Biochemist: A tryptophan stands out at this site on the target, a Roadblock/LAMTOR2 domain-containing protein from a Myxococcales bacterium.

The target sequence is: MTTHDRRQHRSDDPLVALHYQLATARARENLDAMVLADGSGIVVAGAGSWAVCEEIAAYAPLLAESDPAPVSTRISELRDAVLVQPLAYSDGPVFLCARGEASHAAIASTAEGIVRILRAA

The starting 70-residue minibinder is: MLREIYELFKKFLEENGDKLPEAKRKTLEKILKFIERVAELFEKEEDEEKKAFLANIFYQLVEWFKAIAQ

Computed backbone of the complex, before any changes:
Amino acid sequence: MTTHDRRQHRSDDPLVALHYQLATARARENLDAMVLADGSGIVVAGAGSWAVCEEIAAYAPLLAESDPAPVSTRISELRDAVLVQPLAYSDGPVFLCARGEASHAAIASTAEGIVRILRAA
Amino acid sequence: MLREIYELFKKFLEENGDKLPEAKRKTLEKILKFIERVAELFEKEEDEEKKAFLANIFYQLVEWFKAIAQ
């Protein structure tokens, strides 16, 4: 019986794949950060420094509100700097966030990749 | 080389995990598992561009580990 030393890794481990997808988008679009956050504002996966990703994630649920009353200039500035796209997921809302000069098309393309990874999990 | 770096952070958590708040320790354990998986994928990967990209992800996760452990 020949035993062969084979690595049986899922090459697209969902969480590693999420990090890969976000890092690809960040690099392609030359962004400060790209983050996937849960409904509680906790980082699920991301690309960029921890401090920036944690901050974006914490604000993501607020920034995703479709018609919030303006309460401060700071919140308006954050909304201008961070694009947020909510994604539907079986365990609740998740938010795809980009800080920098990301286009809506780039966010939508990244969202498609994220959704494919989440559905395959 | 990346595997050796992973082993250093694994040892750090084994030696110091009891001194951390439980939520922080659990977060670091998750990140350490990702660090290991990325190092494994790096070792398998033959495409130099993808290899370099995996190394970038690896070092970002190491930076996250250090930032959280502070």

Structural biologist: Every structure and every verdict on binding here is computed, not measured. The binder faces the target with its second and third helices.

Biochemist: What comes of swapping the binder's F to Y at position 34 and L to V at position 61?

Structural biologist: The calculation disfavors the pair. F34, in helix 2, rests against target L15, while L61, in helix 3, grazes target H19. The variant has no reliable placement, and neither swap can be blamed alone.

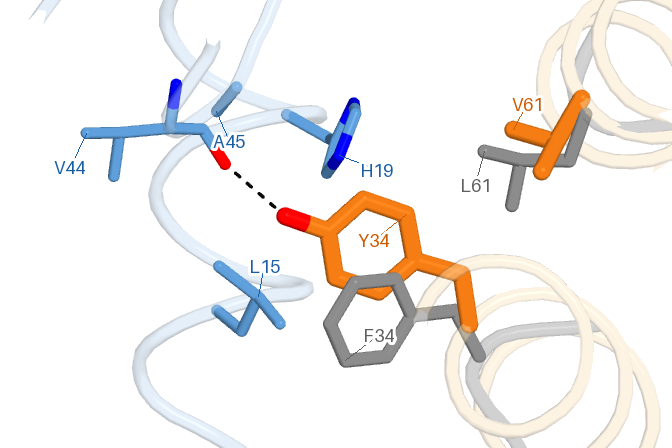
F to Y at position 34 and L to V at position 61, old side chains gray and new orange, with target residues including L15 and H19 in blue. These views use one predicted model apiece and draw its polar contacts as dashes; the text follows the consensus of the predictions, so the two can differ.

Biochemist: And W to E at position 64?

Structural biologist: That is expected to reduce affinity greatly. From helix 3, W64 nestles among target H19, V43, G46, W50 and C53 and hydrogen-bonds to the G48 backbone. A smaller, charged glutamate probably cannot fill that largely nonpolar pocket, and no convincing pose emerges.

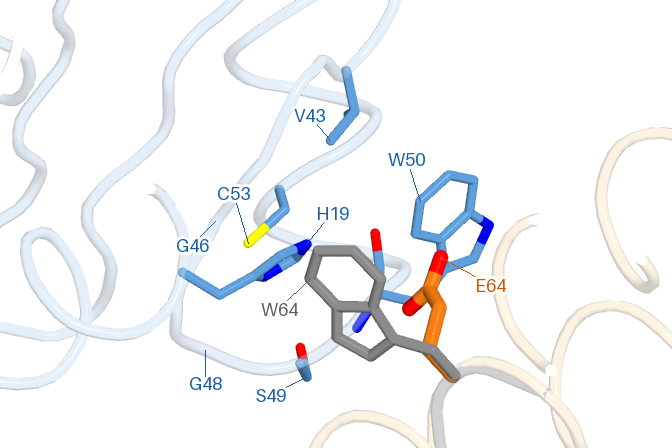
W to E at position 64, overlaid on the earlier pose, with target H19, V43 and W50.

Biochemist: How about R to H at position 37 with A to I at position 67?

Structural biologist: Predicted affinity falls. R37, in helix 2, forms a salt bridge with target D13 and touches V16; A67, in helix 3, meets target W50. Lost charge or added bulk could be responsible, but the variant's placement is uncertain.

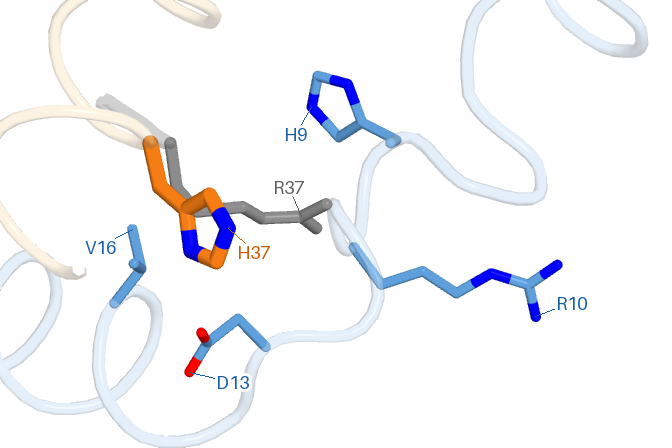
R to H at position 37, with target R10, D13 and V16.

Biochemist: K to F at position 50, plus W to N at position 64?

Structural biologist: The calculation strongly disfavors them and finds no dependable pose. Binder K50, in helix 3, only brushes target Y20, so losing the tryptophan's pocket contacts seems the likelier cause.

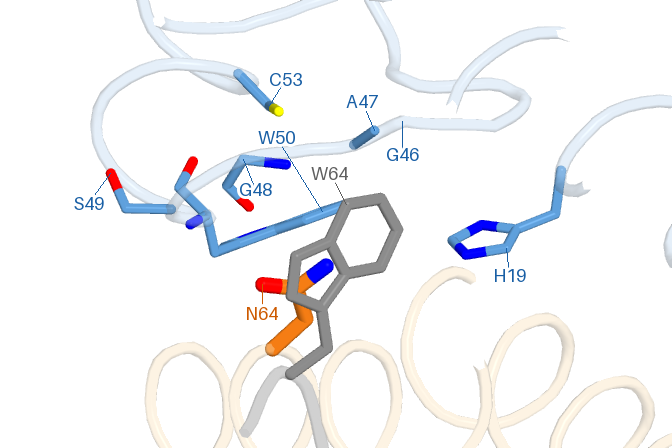
W to N at position 64, with target H19, G48 and W50.

Biochemist: What does F to E at position 53 do?

Structural biologist: It is expected to enhance affinity greatly, replacing the start as the best design so far. F53, in helix 3, lies against target Y20, A23 and T24; glutamate keeps only Y20. The binder shifts, bringing T27 onto target W50 and F34 onto V16, while binder V38, L54 and I57 leave target V16, Y20 and A23, respectively. Perhaps shedding the ring lets the helices settle better.

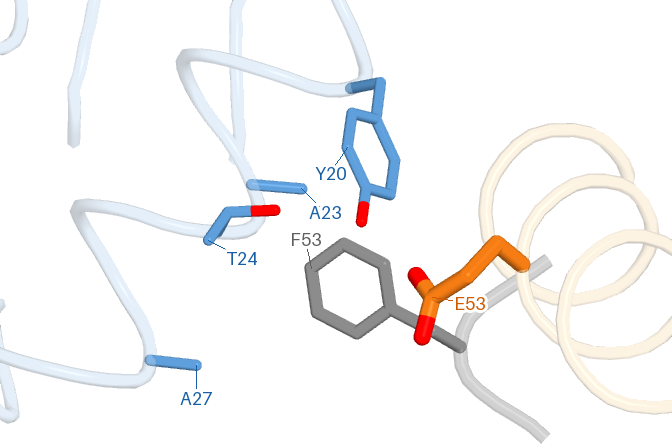
F to E at position 53, with target Y20, A23 and T24.

Biochemist: Keeping E53, what about Q to N at position 60?

Structural biologist: This variant is disfavored by the calculation. Q60, in helix 3, hydrogen-bonds to the target backbone at G46 and G48; the shorter asparagine reaches only G48. As the binder moves, E63 and A67 engage target W50, but T27 leaves it and F34 loses target V16 and H19.

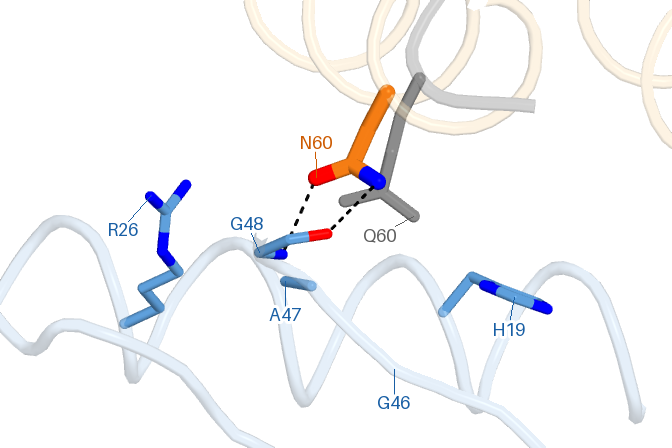
Q to N at position 60, with target G46, A47 and G48.

Biochemist: And T to Q at position 27?

Structural biologist: Expected affinity is essentially unchanged. Either side chain reaches target W50 from helix 2, and an added contact between binder A67 and that ring brings no clear gain. T27 stays.

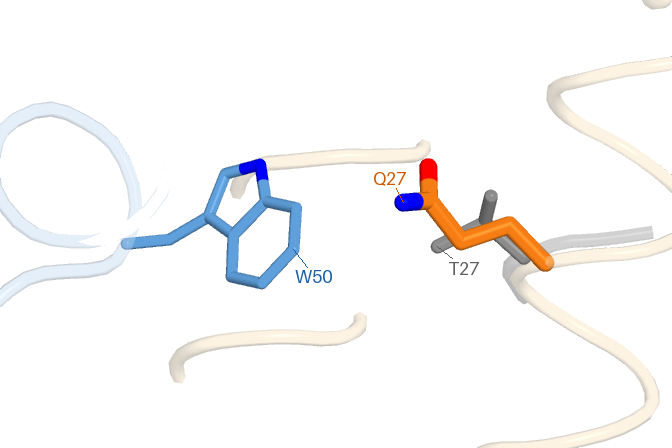
T to Q at position 27, with target W50.

Biochemist: What follows from I to Q at position 57?

Structural biologist: A large drop in predicted affinity. I57, in helix 3, sits against the rings of target H19 and Y20. A polar amide probably suits that surface poorly, though there is no trustworthy pose to inspect.

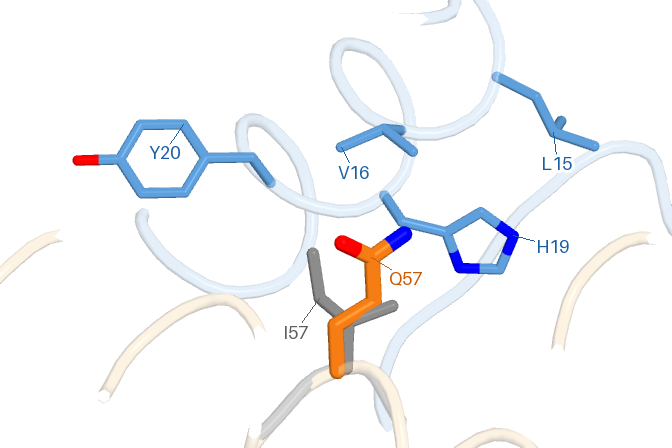
I to Q at position 57, overlaid on the earlier pose, with target H19 and Y20.

Biochemist: Take F to W at position 34 with Q to S at position 60.

Structural biologist: Together they are heavily disfavored by the calculation. W34 keeps target L15 and H19 but trades V16 for V44, while serine loses glutamine's hydrogen bonds to the target backbone. Either swap might be costly.

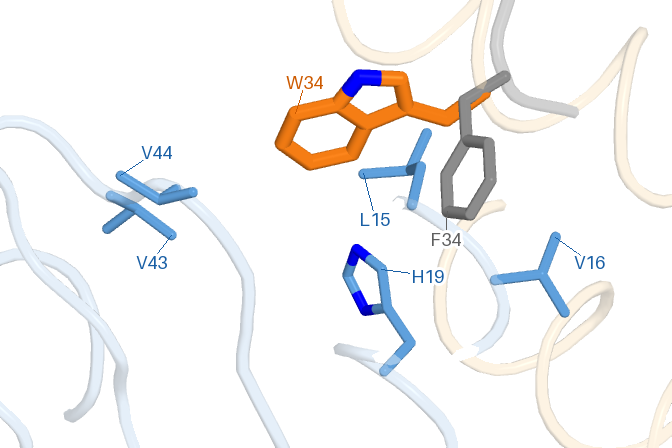
F to W at position 34, with target L15, V16, H19 and V44.

Biochemist: What about I to V at position 57?

Structural biologist: It is expected to reduce affinity sharply. Valine still touches target H19 and Y20, so its own contacts don't explain this. The binder shifts, however: R37 and V38 gain target V16, while T27 loses target W50 and F34 loses V16 and H19.

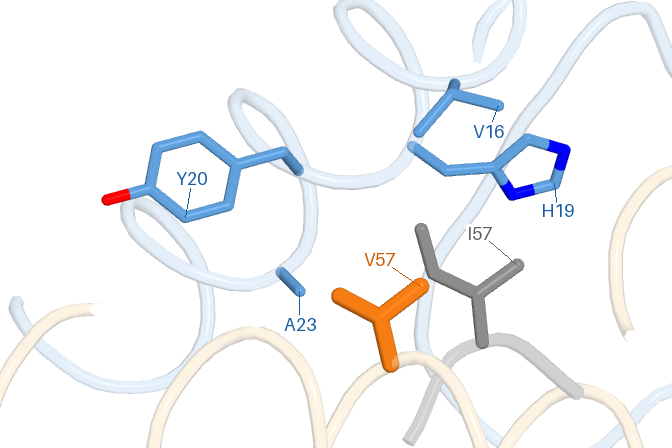
I to V at position 57, with target V16, H19 and Y20.

Biochemist: And I to V at position 57 together with Q to N at position 60?

Structural biologist: The calculation favors the pair, making this the best design so far, although it disfavors each swap alone. V57 retains target H19 and Y20; N60 loses the bond to target G46, keeps G48 and leans on A47. Binder L54 regains target Y20, and R37 reaches V16 but nears the like-charged target R10. T27 leaves target W50, and F34 eases off H19. The two shorter side chains may permit a seating that neither supports separately.

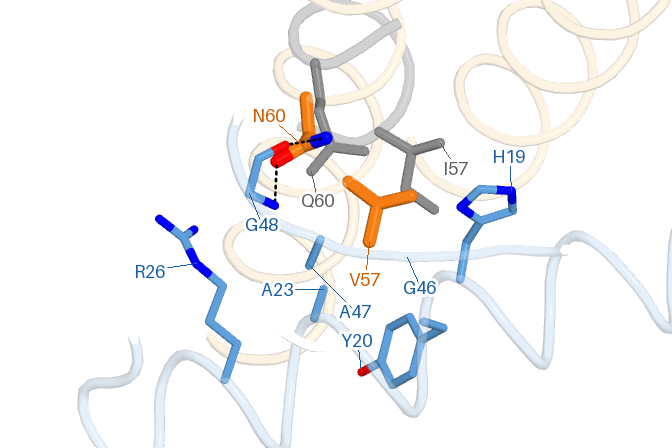
I to V at position 57 and Q to N at position 60, with target H19, Y20, A47 and G48.

Biochemist: From there, K to L at position 30 and K to R at position 33?

Structural biologist: These are expected to enhance affinity, and both helix 2 swaps carry forward. K33 only skims target D12, whereas arginine forms a salt bridge with it, and the like-charge encounter between binder R37 and target R10 disappears. Neither residue at position 30 makes a steady contact. Better charge pairing is plausible, but neither swap is isolated.

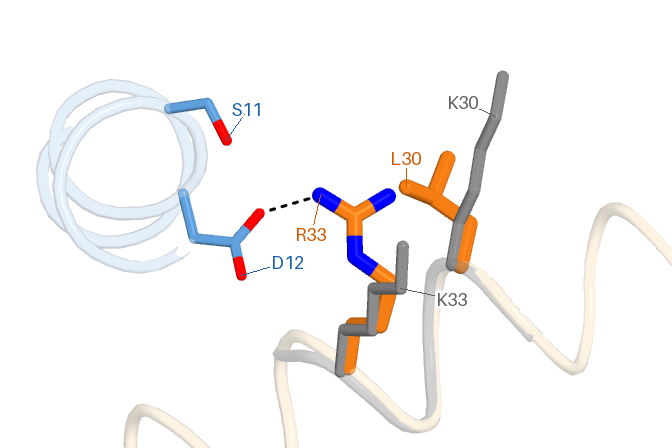
K to L at position 30 and K to R at position 33, with target S11 and D12.

Biochemist: How do M to S at position 1 and F to M at position 34 fare?

Structural biologist: Favored by the calculation, they give the best design so far. Position 1, in a loop, has no lasting target contact either way. M34 covers target L15, V16 and H19, much as phenylalanine does, while binder L30, R33 and R37 gain packing against target L15, D12 and R10, respectively. Methionine's flexibility may help its neighbors settle, though the credit belongs to the pair.

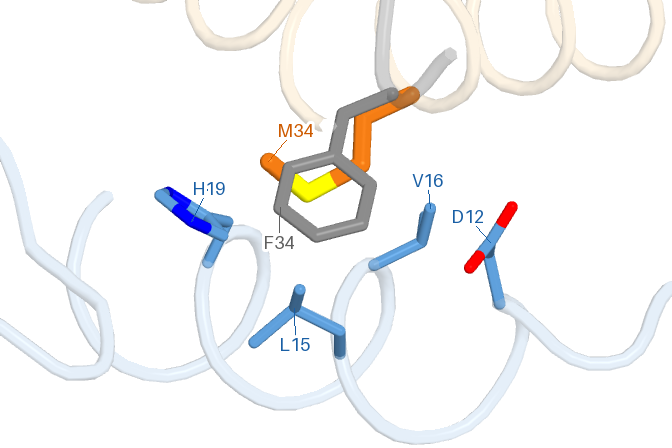
F to M at position 34, with target L15, V16 and H19.

Biochemist: N to K at position 56, with W to M at position 64?

Structural biologist: Predicted affinity falls steeply, with no reliable pose. N56, in helix 3, hardly reaches target A23. Methionine is nonpolar but lacks tryptophan's broad ring and hydrogen-bond donor, which the pocket probably needs.

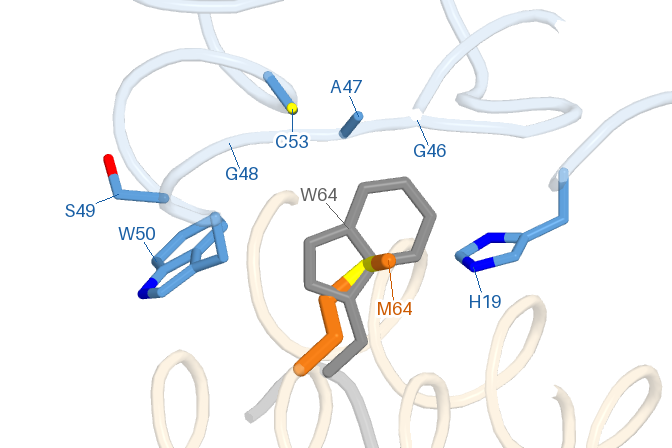
W to M at position 64, with target H19, G48 and W50.

Biochemist: And E to D at position 63?

Structural biologist: The calculation is about neutral, so E63 stays. The shorter aspartate loses a hydrogen bond from helix 3 to the target's W50 backbone, suggesting that this bond contributes little.

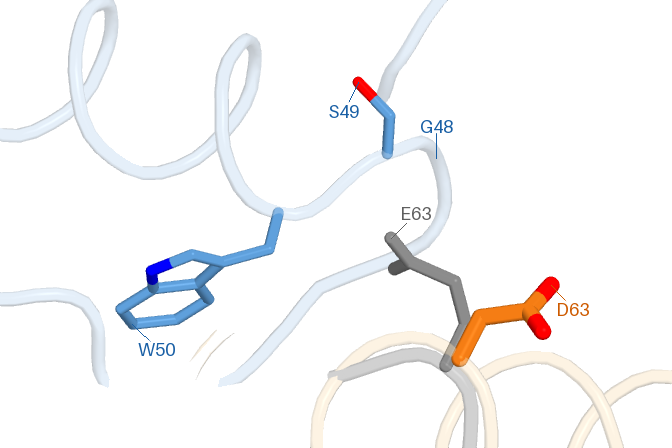
E to D at position 63, with target G48, S49 and W50.

Biochemist: What of V to A at position 38 and W to R at position 64?

Structural biologist: That variant is strongly disfavored by the calculation and cannot be placed with confidence. Alanine may forfeit V38's contact from helix 2 with target V16, and arginine would bring charge into the tryptophan's pocket.

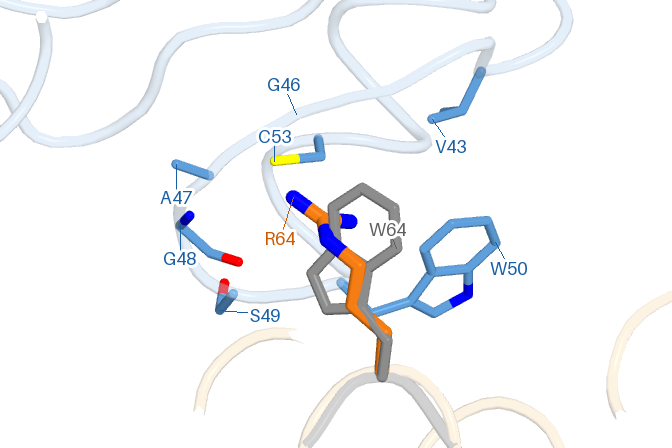
W to R at position 64, overlaid on the earlier pose, with target V43, W50 and C53.

Biochemist: And L to I at position 30 with W to L at position 64?

Structural biologist: They are expected to reduce affinity greatly, and the pose is uncertain. Isoleucine may disturb L30's contact with target L15, while leucine at 64 cannot bond to target G48 and probably underfills the pocket.

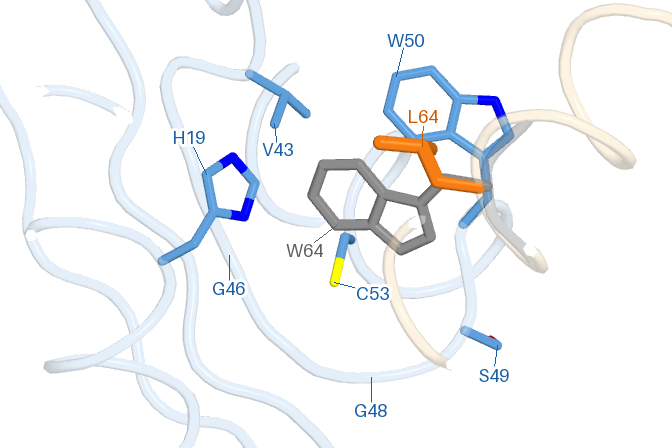
W to L at position 64, with target H19, V43, G48 and W50.

Biochemist: Which design is best overall?

Structural biologist: The one carrying S1, L30, R33, M34, E53, V57 and N60. The calculation strongly favors it over the start and predicts its interface confidently.

Its sequence is: SLREIYELFKKFLEENGDKLPEAKRKTLELILRMIERVAELFEKEEDEEKKAELANVFYNLVEWFKAIAQ

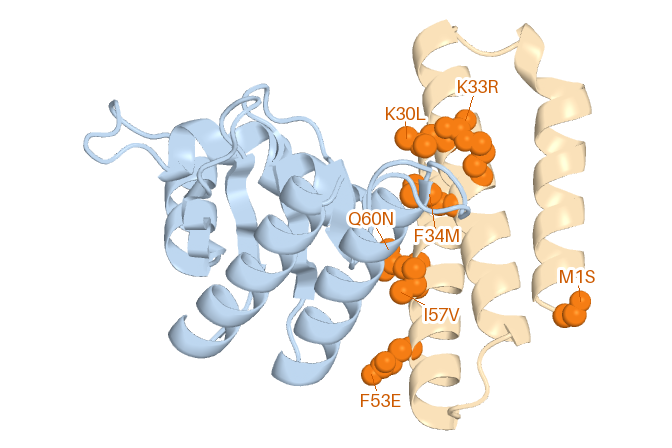
The final complex, target pale blue and binder pale orange, with side chains that differ from the start as orange spheres.

Biochemist: So what does this target want from a binder?

Structural biologist: The predictions favor tryptophan at binder position 64, filling the pocket beside target W50 and bonding to the G48 backbone. Every variant replacing it fares far worse, although only glutamate appears alone. They also favor nonpolar side chains at 30, 34 and 57 across target L15, V16, H19 and Y20, and glutamate over phenylalanine at 53, where it hydrogen-bonds to Y20 in the final model. Helix 2 supplies complementary charges: R33 and R37 pair with target D12 and D13, and E36 and E40 with target R10.

The predictions argue against glutamine at 57, and against shortening 57 or 60 alone. Valine and asparagine there are favored together, so those positions are best chosen as a pair.